A nanobody against the FKBP-type domain of trigger factor

The starting design is a 125-residue nanobody that sits against the FKBP-type PPIase domain of trigger factor from Mycoplasmoides gallisepticum, using all three CDR loops. Nothing here is measured in a lab: both the structures and the effect of each change are computed predictions.

Target sequence: GDIAFLDFSGEIDNKAFEGGKAKNYELEIGSNSFIPGFEDQMVGMKVGEKRDLNLTFPKDYHEKTYAGKPVLFKVKLNSIKEVQLP

Starting nanobody: QVQLVESGGGLVQAGGSLRLACIASGRTSSIYYVAWFRQAPGKEREFVAAIRWSDGSAYYGESVKGRFTISRDNAKNTVYLQMNRLKPEDTAVYFCAANLVSVFRELKPRNFKFWGQGTQVTVSS

This is the structural model for those sequences.
Amino acid sequence: GDIAFLDFSGEIDNKAFEGGKAKNYELEIGSNSFIPGFEDQMVGMKVGEKRDLNLTFPKDYHEKTYAGKPVLFKVKLNSIKEVQLP
Amino acid sequence: QVQLVESGGGLVQAGGSLRLACIASGRTSSIYYVAWFRQAPGKEREFVAAIRWSDGSAYYGESVKGRFTISRDNAKNTVYLQMNRLKPEDTAVYFCAANLVSVFRELKPRNFKFWGQGTQVTVSS
Repeated sequence: GDIAFLDFSGEIDNKAFEGGKAKNYELEIGSNSFIPGFEDQMVGMKVGEKRDLNLTFPKDYHEKTYAGKPVLFKVKLNSIKEVQLP
Repeated sequence: QVQLVESGGGLVQAGGSLRLACIASGRTSSIYYVAWFRQAPGKEREFVAAIRWSDGSAYYGESVKGRFTISRDNAKNTVYLQMNRLKPEDTAVYFCAANLVSVFRELKPRNFKFWGQGTQVTVSS
């Protein structure tokens, strides 16, 4: 439900990779749109907090060069917006 | 920030071919994937093909693999979908879409931020 706005940058083997970086990206919490474990490792983050997320691309990932590889995401939570109806 | 305009749809007989074009404008240097999705009446949008903007790597849905080819012309900021050996079940509105990151688990409609208006493809038997 809630919308998180976050900066992130990803590294595989200590190197940045294309498409692994964004600033103030709008992520709907609960959507599970990102690779598995991303939202789970964000649990308990506070606005302004920076956190390293240690994840692995799925083995069946559509980009073979990333499939199954460990990835480090450096994340900063910029803000959270609660979505409510009147 | 990214605008997409499709063209090339129309009516074609089964076994025929069409070529769709998707022209991107705006902040096109930030695009990671351009993809084609399609939606038949009463059905959810289905992934057709995607191309990585930077190097042209292509990915295809199972129902179109071997019949459709996605390509791009970076000088014209244009992505093409060549559709060969068309079947009546290929009838749908075809949408061009773009995203900015490679962190998504799957190439699904909800993971694409920018969308064109759609172009109708009708394949008659």

Numbering runs sequentially along each chain, without an antibody scheme. In CDR3, binder Val103 rests among target Phe8, Phe34 and Phe73, with Val101 beside Phe8 and Phe104 against Tyr25, Ser33 and Phe34. The backbone of binder residues 102 to 105 hydrogen bonds to target Gly19, Tyr61, Ile35 and Ser33. In CDR1 and CDR2, binder Tyr32, Tyr33, Arg52 and Ser54 face a more polar patch around target Glu18, His62 and Glu63. Each step is built on, and compared with, the best design so far.

As a result of Phe104Gly and Arg105Thr, predicted affinity decreases. The binder gives up the ring lying against target Tyr25, Ser33 and Phe34, along with the long side chain beside Pro36. The variant cannot be placed reliably, so its contacts are unknown, and neither replacement can be blamed alone.

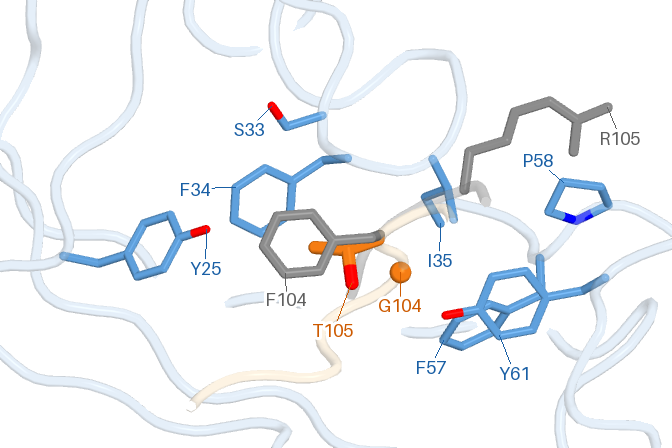
Phe104Gly and Arg105Thr near target Tyr25, Ser33, Phe34 and Tyr61, with old side chains in gray, new ones in orange and target residues in blue. In every panel, a dashed line is a polar contact in that particular model; the text goes by what most predictions agree on, which may be fewer bonds.

After Phe104Val and Arg105Lys, the binder is predicted to bind about as before. Valine loses the ring's packing but keeps the backbone hydrogen bond to target Tyr61. Lysine keeps the backbone bond to target Ser33 and lies along Phe34 and Pro36. This suggests that the main chain does much of the work here. The starting design stays.

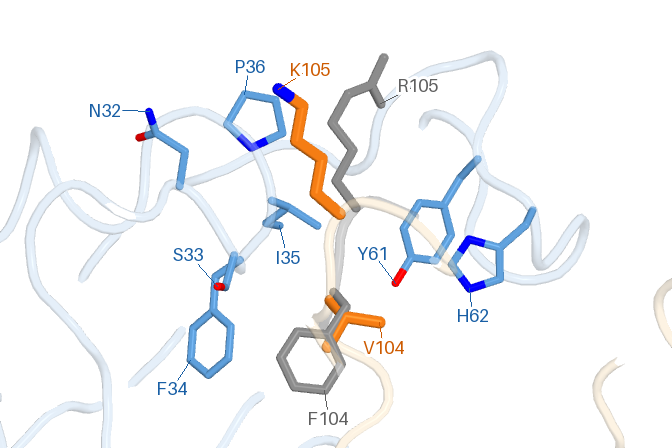
Phe104Val and Arg105Lys beside target Ser33, Phe34, Pro36 and Tyr61.

When introduced into this binder, Ser54Arg has no real effect on predicted binding. The serine's hydrogen bond to target Glu18 becomes a salt bridge with some added packing. The charges match, but a flexible arginine pays to shed water and hold still, which may cancel the gain.

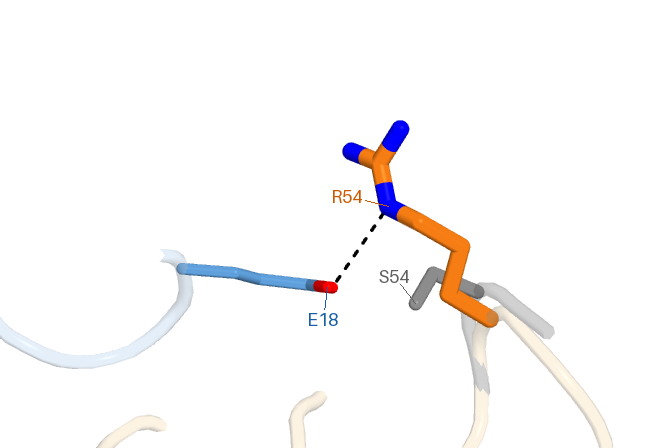
Ser54Arg next to target Glu18.

The variant with Tyr32Arg and Asn111Leu behaves as a much weaker binder in the prediction. Binder Tyr32 lies over target Glu18, Gly19 and Glu63 and hydrogen bonds to Glu63, while binder Asn111 hydrogen bonds to target Ser33. Arginine might seem suited to the glutamates, but it replaces a flat ring, and leucine's side chain cannot hydrogen bond. With no trustworthy model of the complex, the cause stays open.

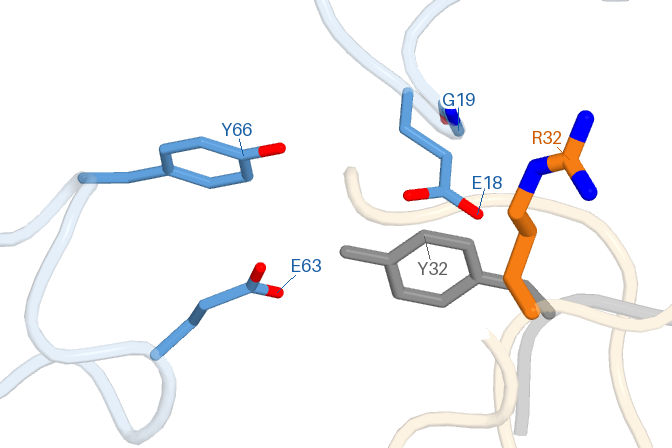
Tyr32Arg among target Glu18, Gly19, Glu63 and Tyr66.

When it comes to Phe104Met and Leu107Gly, predicted binding gets worse. Methionine puts a flexible chain in place of the ring against target Tyr25 and Phe34, and glycine removes the side chain resting on target His62. Glycine could also loosen CDR3, but the placement is too uncertain to tell, and the starting design is kept.

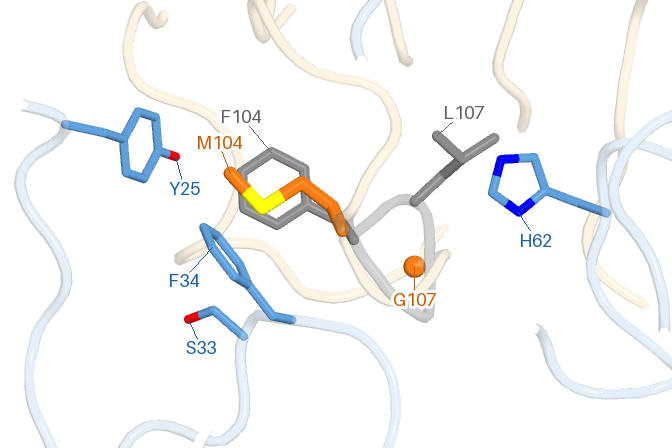
Phe104Met and Leu107Gly with target Tyr25, Ser33, Phe34 and His62.

With Arg52His, predicted affinity holds. The salt bridge to target Glu63 disappears, and the shorter histidine hydrogen bonds to target Glu18 instead. Binder Tyr33 also loses its packing against Glu63. In this design the salt bridge appears replaceable by another polar contact.

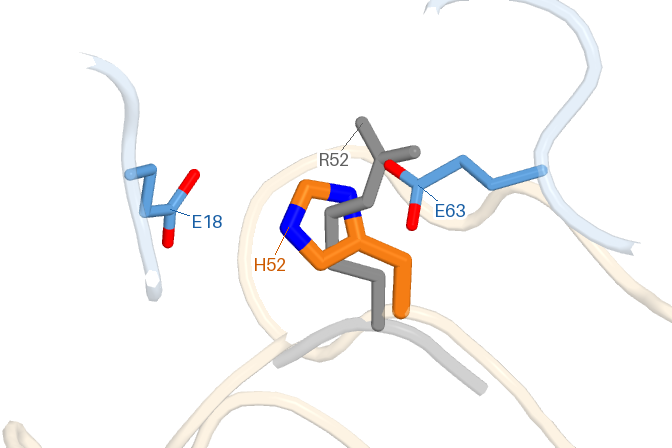
Arg52His with target Glu18 and Glu63.

After Tyr32Thr, binding is expected to stay much the same. The ring's packing and its hydrogen bond to target Glu63 are gone, and threonine only grazes Gly19. Binder Tyr33 and Ser102 lose contacts too, but binder Arg52 gains a salt bridge to target Glu18 and binder Tyr59 a hydrogen bond to Glu63, which may compensate.

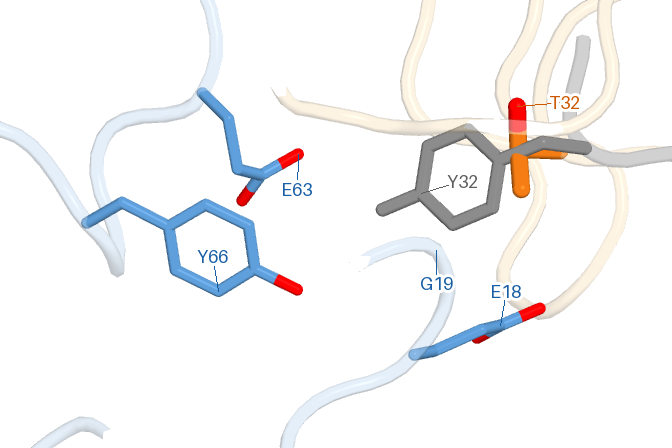
Tyr32Thr facing target Glu18, Gly19, Glu63 and Tyr66.

Introducing Ser54Tyr leaves predicted binding about level. The ring leans against target Glu18 where serine made a hydrogen bond, and binder Tyr33 loses its packing with target His62. There is apparently room for a large residue in this design, but no benefit.

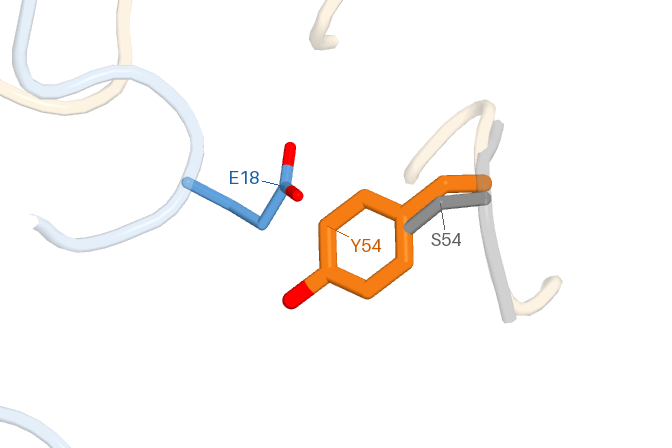
Ser54Tyr beside target Glu18.

Variant Val101His is modelled as roughly equivalent to the best design so far. Valine touches target Phe8, whereas histidine lies against Ala22 and Tyr25 and hydrogen bonds to the backbone of Lys21. Binder Arg52 also picks up a salt bridge to target Glu18. It looks like an even trade of a greasy contact for more polar ones.

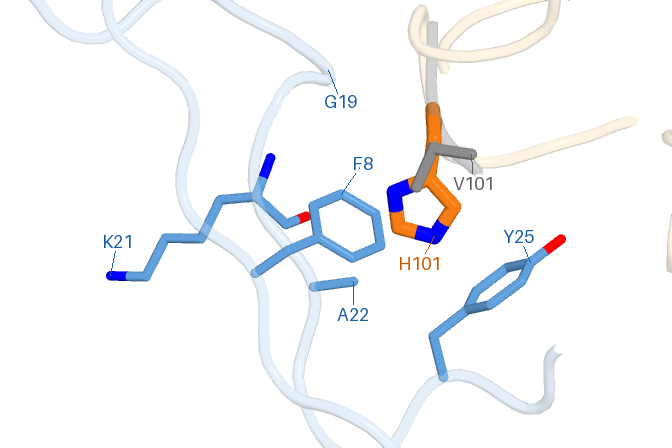
Val101His among target Phe8, Lys21, Ala22 and Tyr25.

As for Tyr32Asn, predicted binding stays where it was. Asparagine makes only faint contact with target Glu18 and Gly19, and binder Tyr33 and Ser102 again lose contacts. Binder Arg52 gains hydrogen bonds to target Tyr66 and the Glu18 backbone. As with threonine, a neighbor seems to make up for the missing ring, and the starting design remains the best so far.

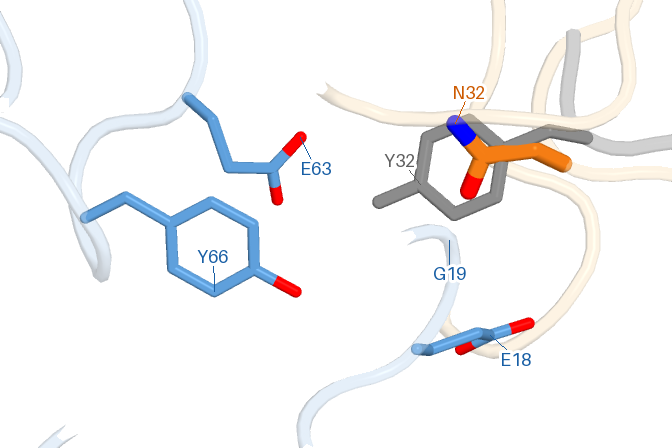
Tyr32Asn near target Glu18, Gly19, Glu63 and Tyr66.

As a result of Tyr32Phe, predicted affinity increases greatly. Removing the hydroxyl costs the hydrogen bond to target Glu63, but the ring still covers Glu18, Gly19 and Glu63 and now reaches Tyr66. Binder Arg52 gains a salt bridge to target Glu18 and hydrogen bonds to Thr65 and Tyr66, although binder Tyr33 and Ser102 give up some contacts. A plausible reading is that threonine and asparagine let Arg52 find new partners at the price of the ring, while phenylalanine allows both. Phe32 is carried forward.

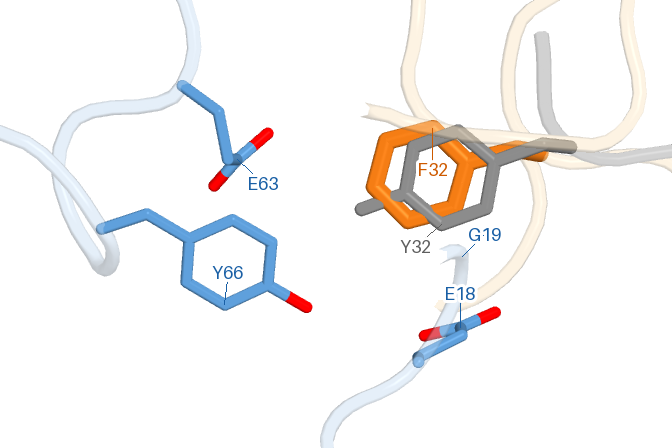
Tyr32Phe against target Glu18, Gly19, Glu63 and Tyr66.

After Ser102Ala, the binder is predicted to bind tighter. In the Phe32 design, the serine side chain hydrogen bonds to target Tyr61 and touches Tyr66. Alanine drops that bond, keeps the backbone bonds to Gly19 and Tyr61, and fits against both Gly19 and Tyr66. Binder Val101 also gains contact with target Tyr25. A methyl group probably suits this close space better than a hydroxyl that must shed water to enter. Ala102 joins Phe32.

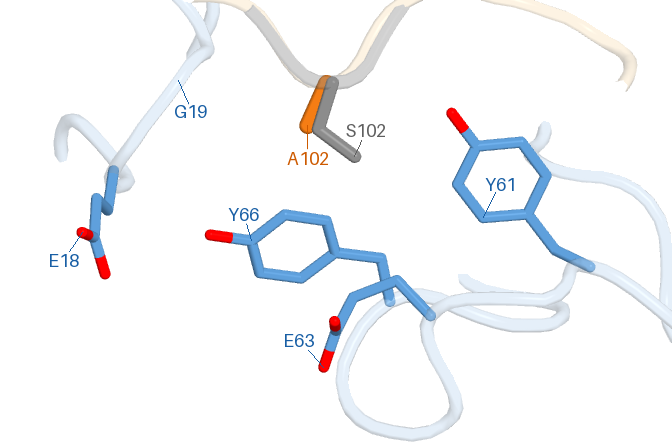
Ser102Ala with target Gly19, Tyr61 and Tyr66.

Introduced on its own, Phe104Gly has little effect on predicted binding. The packing against target Tyr25, Ser33 and Phe34 vanishes, but the backbone bond to Tyr61 survives. Binder Arg105 and Arg110 add hydrogen bonds to the backbone of target Phe34 and Ser31, respectively. The ring therefore seems dispensable here. That casts suspicion on Arg105Thr in the first step, although the background was different. Phe104 stays.

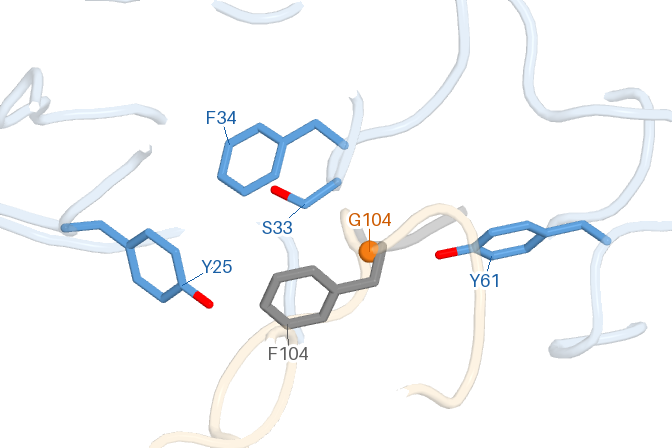
Phe104Gly beside target Tyr25, Ser33, Phe34 and Tyr61.

Variant Ser54Phe comes out as a far weaker predicted binder. The hydrogen bond to target Glu18 gives way to ring packing, and no other contacts change. Tyrosine made the same exchange harmlessly in the starting design, so the contacts do not explain the drop. The missing hydroxyl or the changed background could matter, and Ser54 is kept.

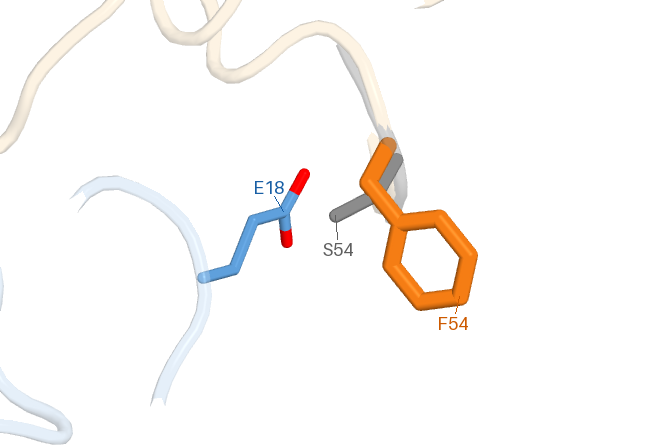
Ser54Phe alongside target Glu18.

When it comes to Leu107Tyr, modelled binding gets worse. Tyrosine keeps leucine's contact with target His62 and adds a hydrogen bond to it, and binder Arg110 gains bonds to target Ser31 and Ser33. However, binder Phe104 leaves target Tyr25 and Ser33 for His62, and binder Arg52 loses its bond to target Tyr66. The larger side chain may disturb how the loops sit, outweighing its local gain. Leu107 stays.

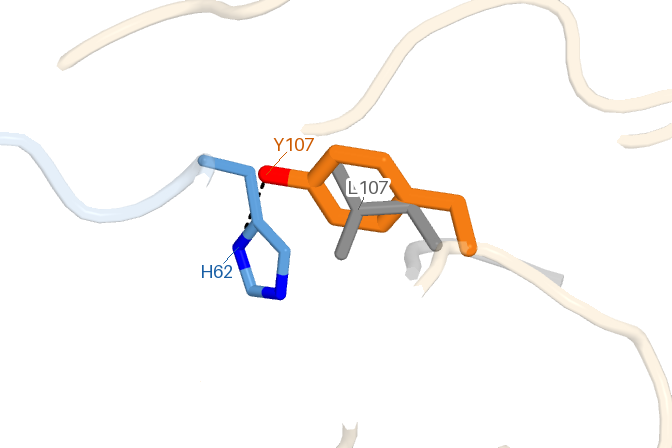
Leu107Tyr against target His62.

As a result of Tyr33Arg and Leu100Ser, predicted affinity increases. Binder Tyr33 touches target His62 and hydrogen bonds to Glu63, whereas arginine lies along Glu63 and forms a salt bridge with it. Position 100 only brushes target Gly19, as either leucine or serine. Binder Arg52 loses its packing against Glu63, and binder Tyr59 its hydrogen bond to it. The new charge pair is the more visible explanation, but serine could affect the shape of CDR3, so the credit belongs to the pair. Both are kept.

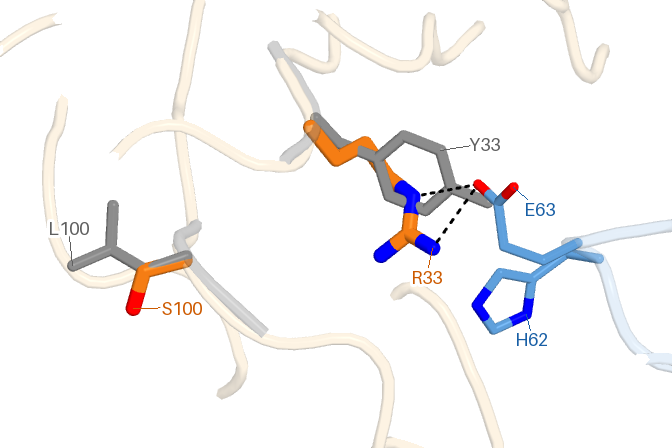
Tyr33Arg and Leu100Ser, with target His62 and Glu63.

The best design overall carries Tyr32Phe, Tyr33Arg, Leu100Ser and Ser102Ala. Its interface is modelled with confidence, and it is predicted to bind far better than the start.

Final nanobody: QVQLVESGGGLVQAGGSLRLACIASGRTSSIFRVAWFRQAPGKEREFVAAIRWSDGSAYYGESVKGRFTISRDNAKNTVYLQMNRLKPEDTAVYFCAANSVAVFRELKPRNFKFWGQGTQVTVSS

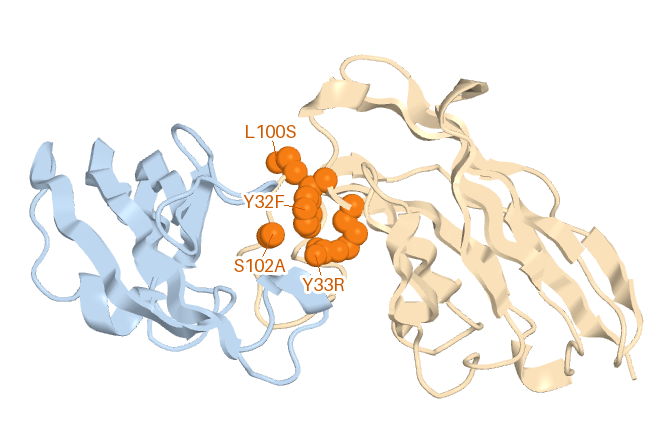
The whole final complex, with the target in pale blue, the binder in pale orange and the side chains that differ from the start as orange spheres.

For this target, the predictions favor a CDR3 whose backbone hydrogen bonds to target Gly19, Ser33, Ile35 and Tyr61. Binder Val103 supplies a compact hydrophobic side chain for the target's Phe8, Phe34 and Phe73 cluster, though it is never varied here. Binder position 102 prefers alanine to serine, 101 tolerates histidine, and 104 can do without its ring. At 105, a long basic side chain looks the safer choice, and in the final model that arginine reaches target Asp60.

At the acidic patch of target Glu18 and Glu63, the predictions favor phenylalanine at binder position 32, flanked by Arg52 and by Arg33, the latter tested only together with Ser100. They argue against phenylalanine at 54 and tyrosine at 107, where serine and leucine do better, and against the three pairings Gly104 with Thr105, Met104 with Gly107, and Arg32 with Leu111. Extra salt bridges or hydrogen bonds do not reliably raise predicted affinity, and both single replacements that help remove a hydroxyl while keeping a close nonpolar fit.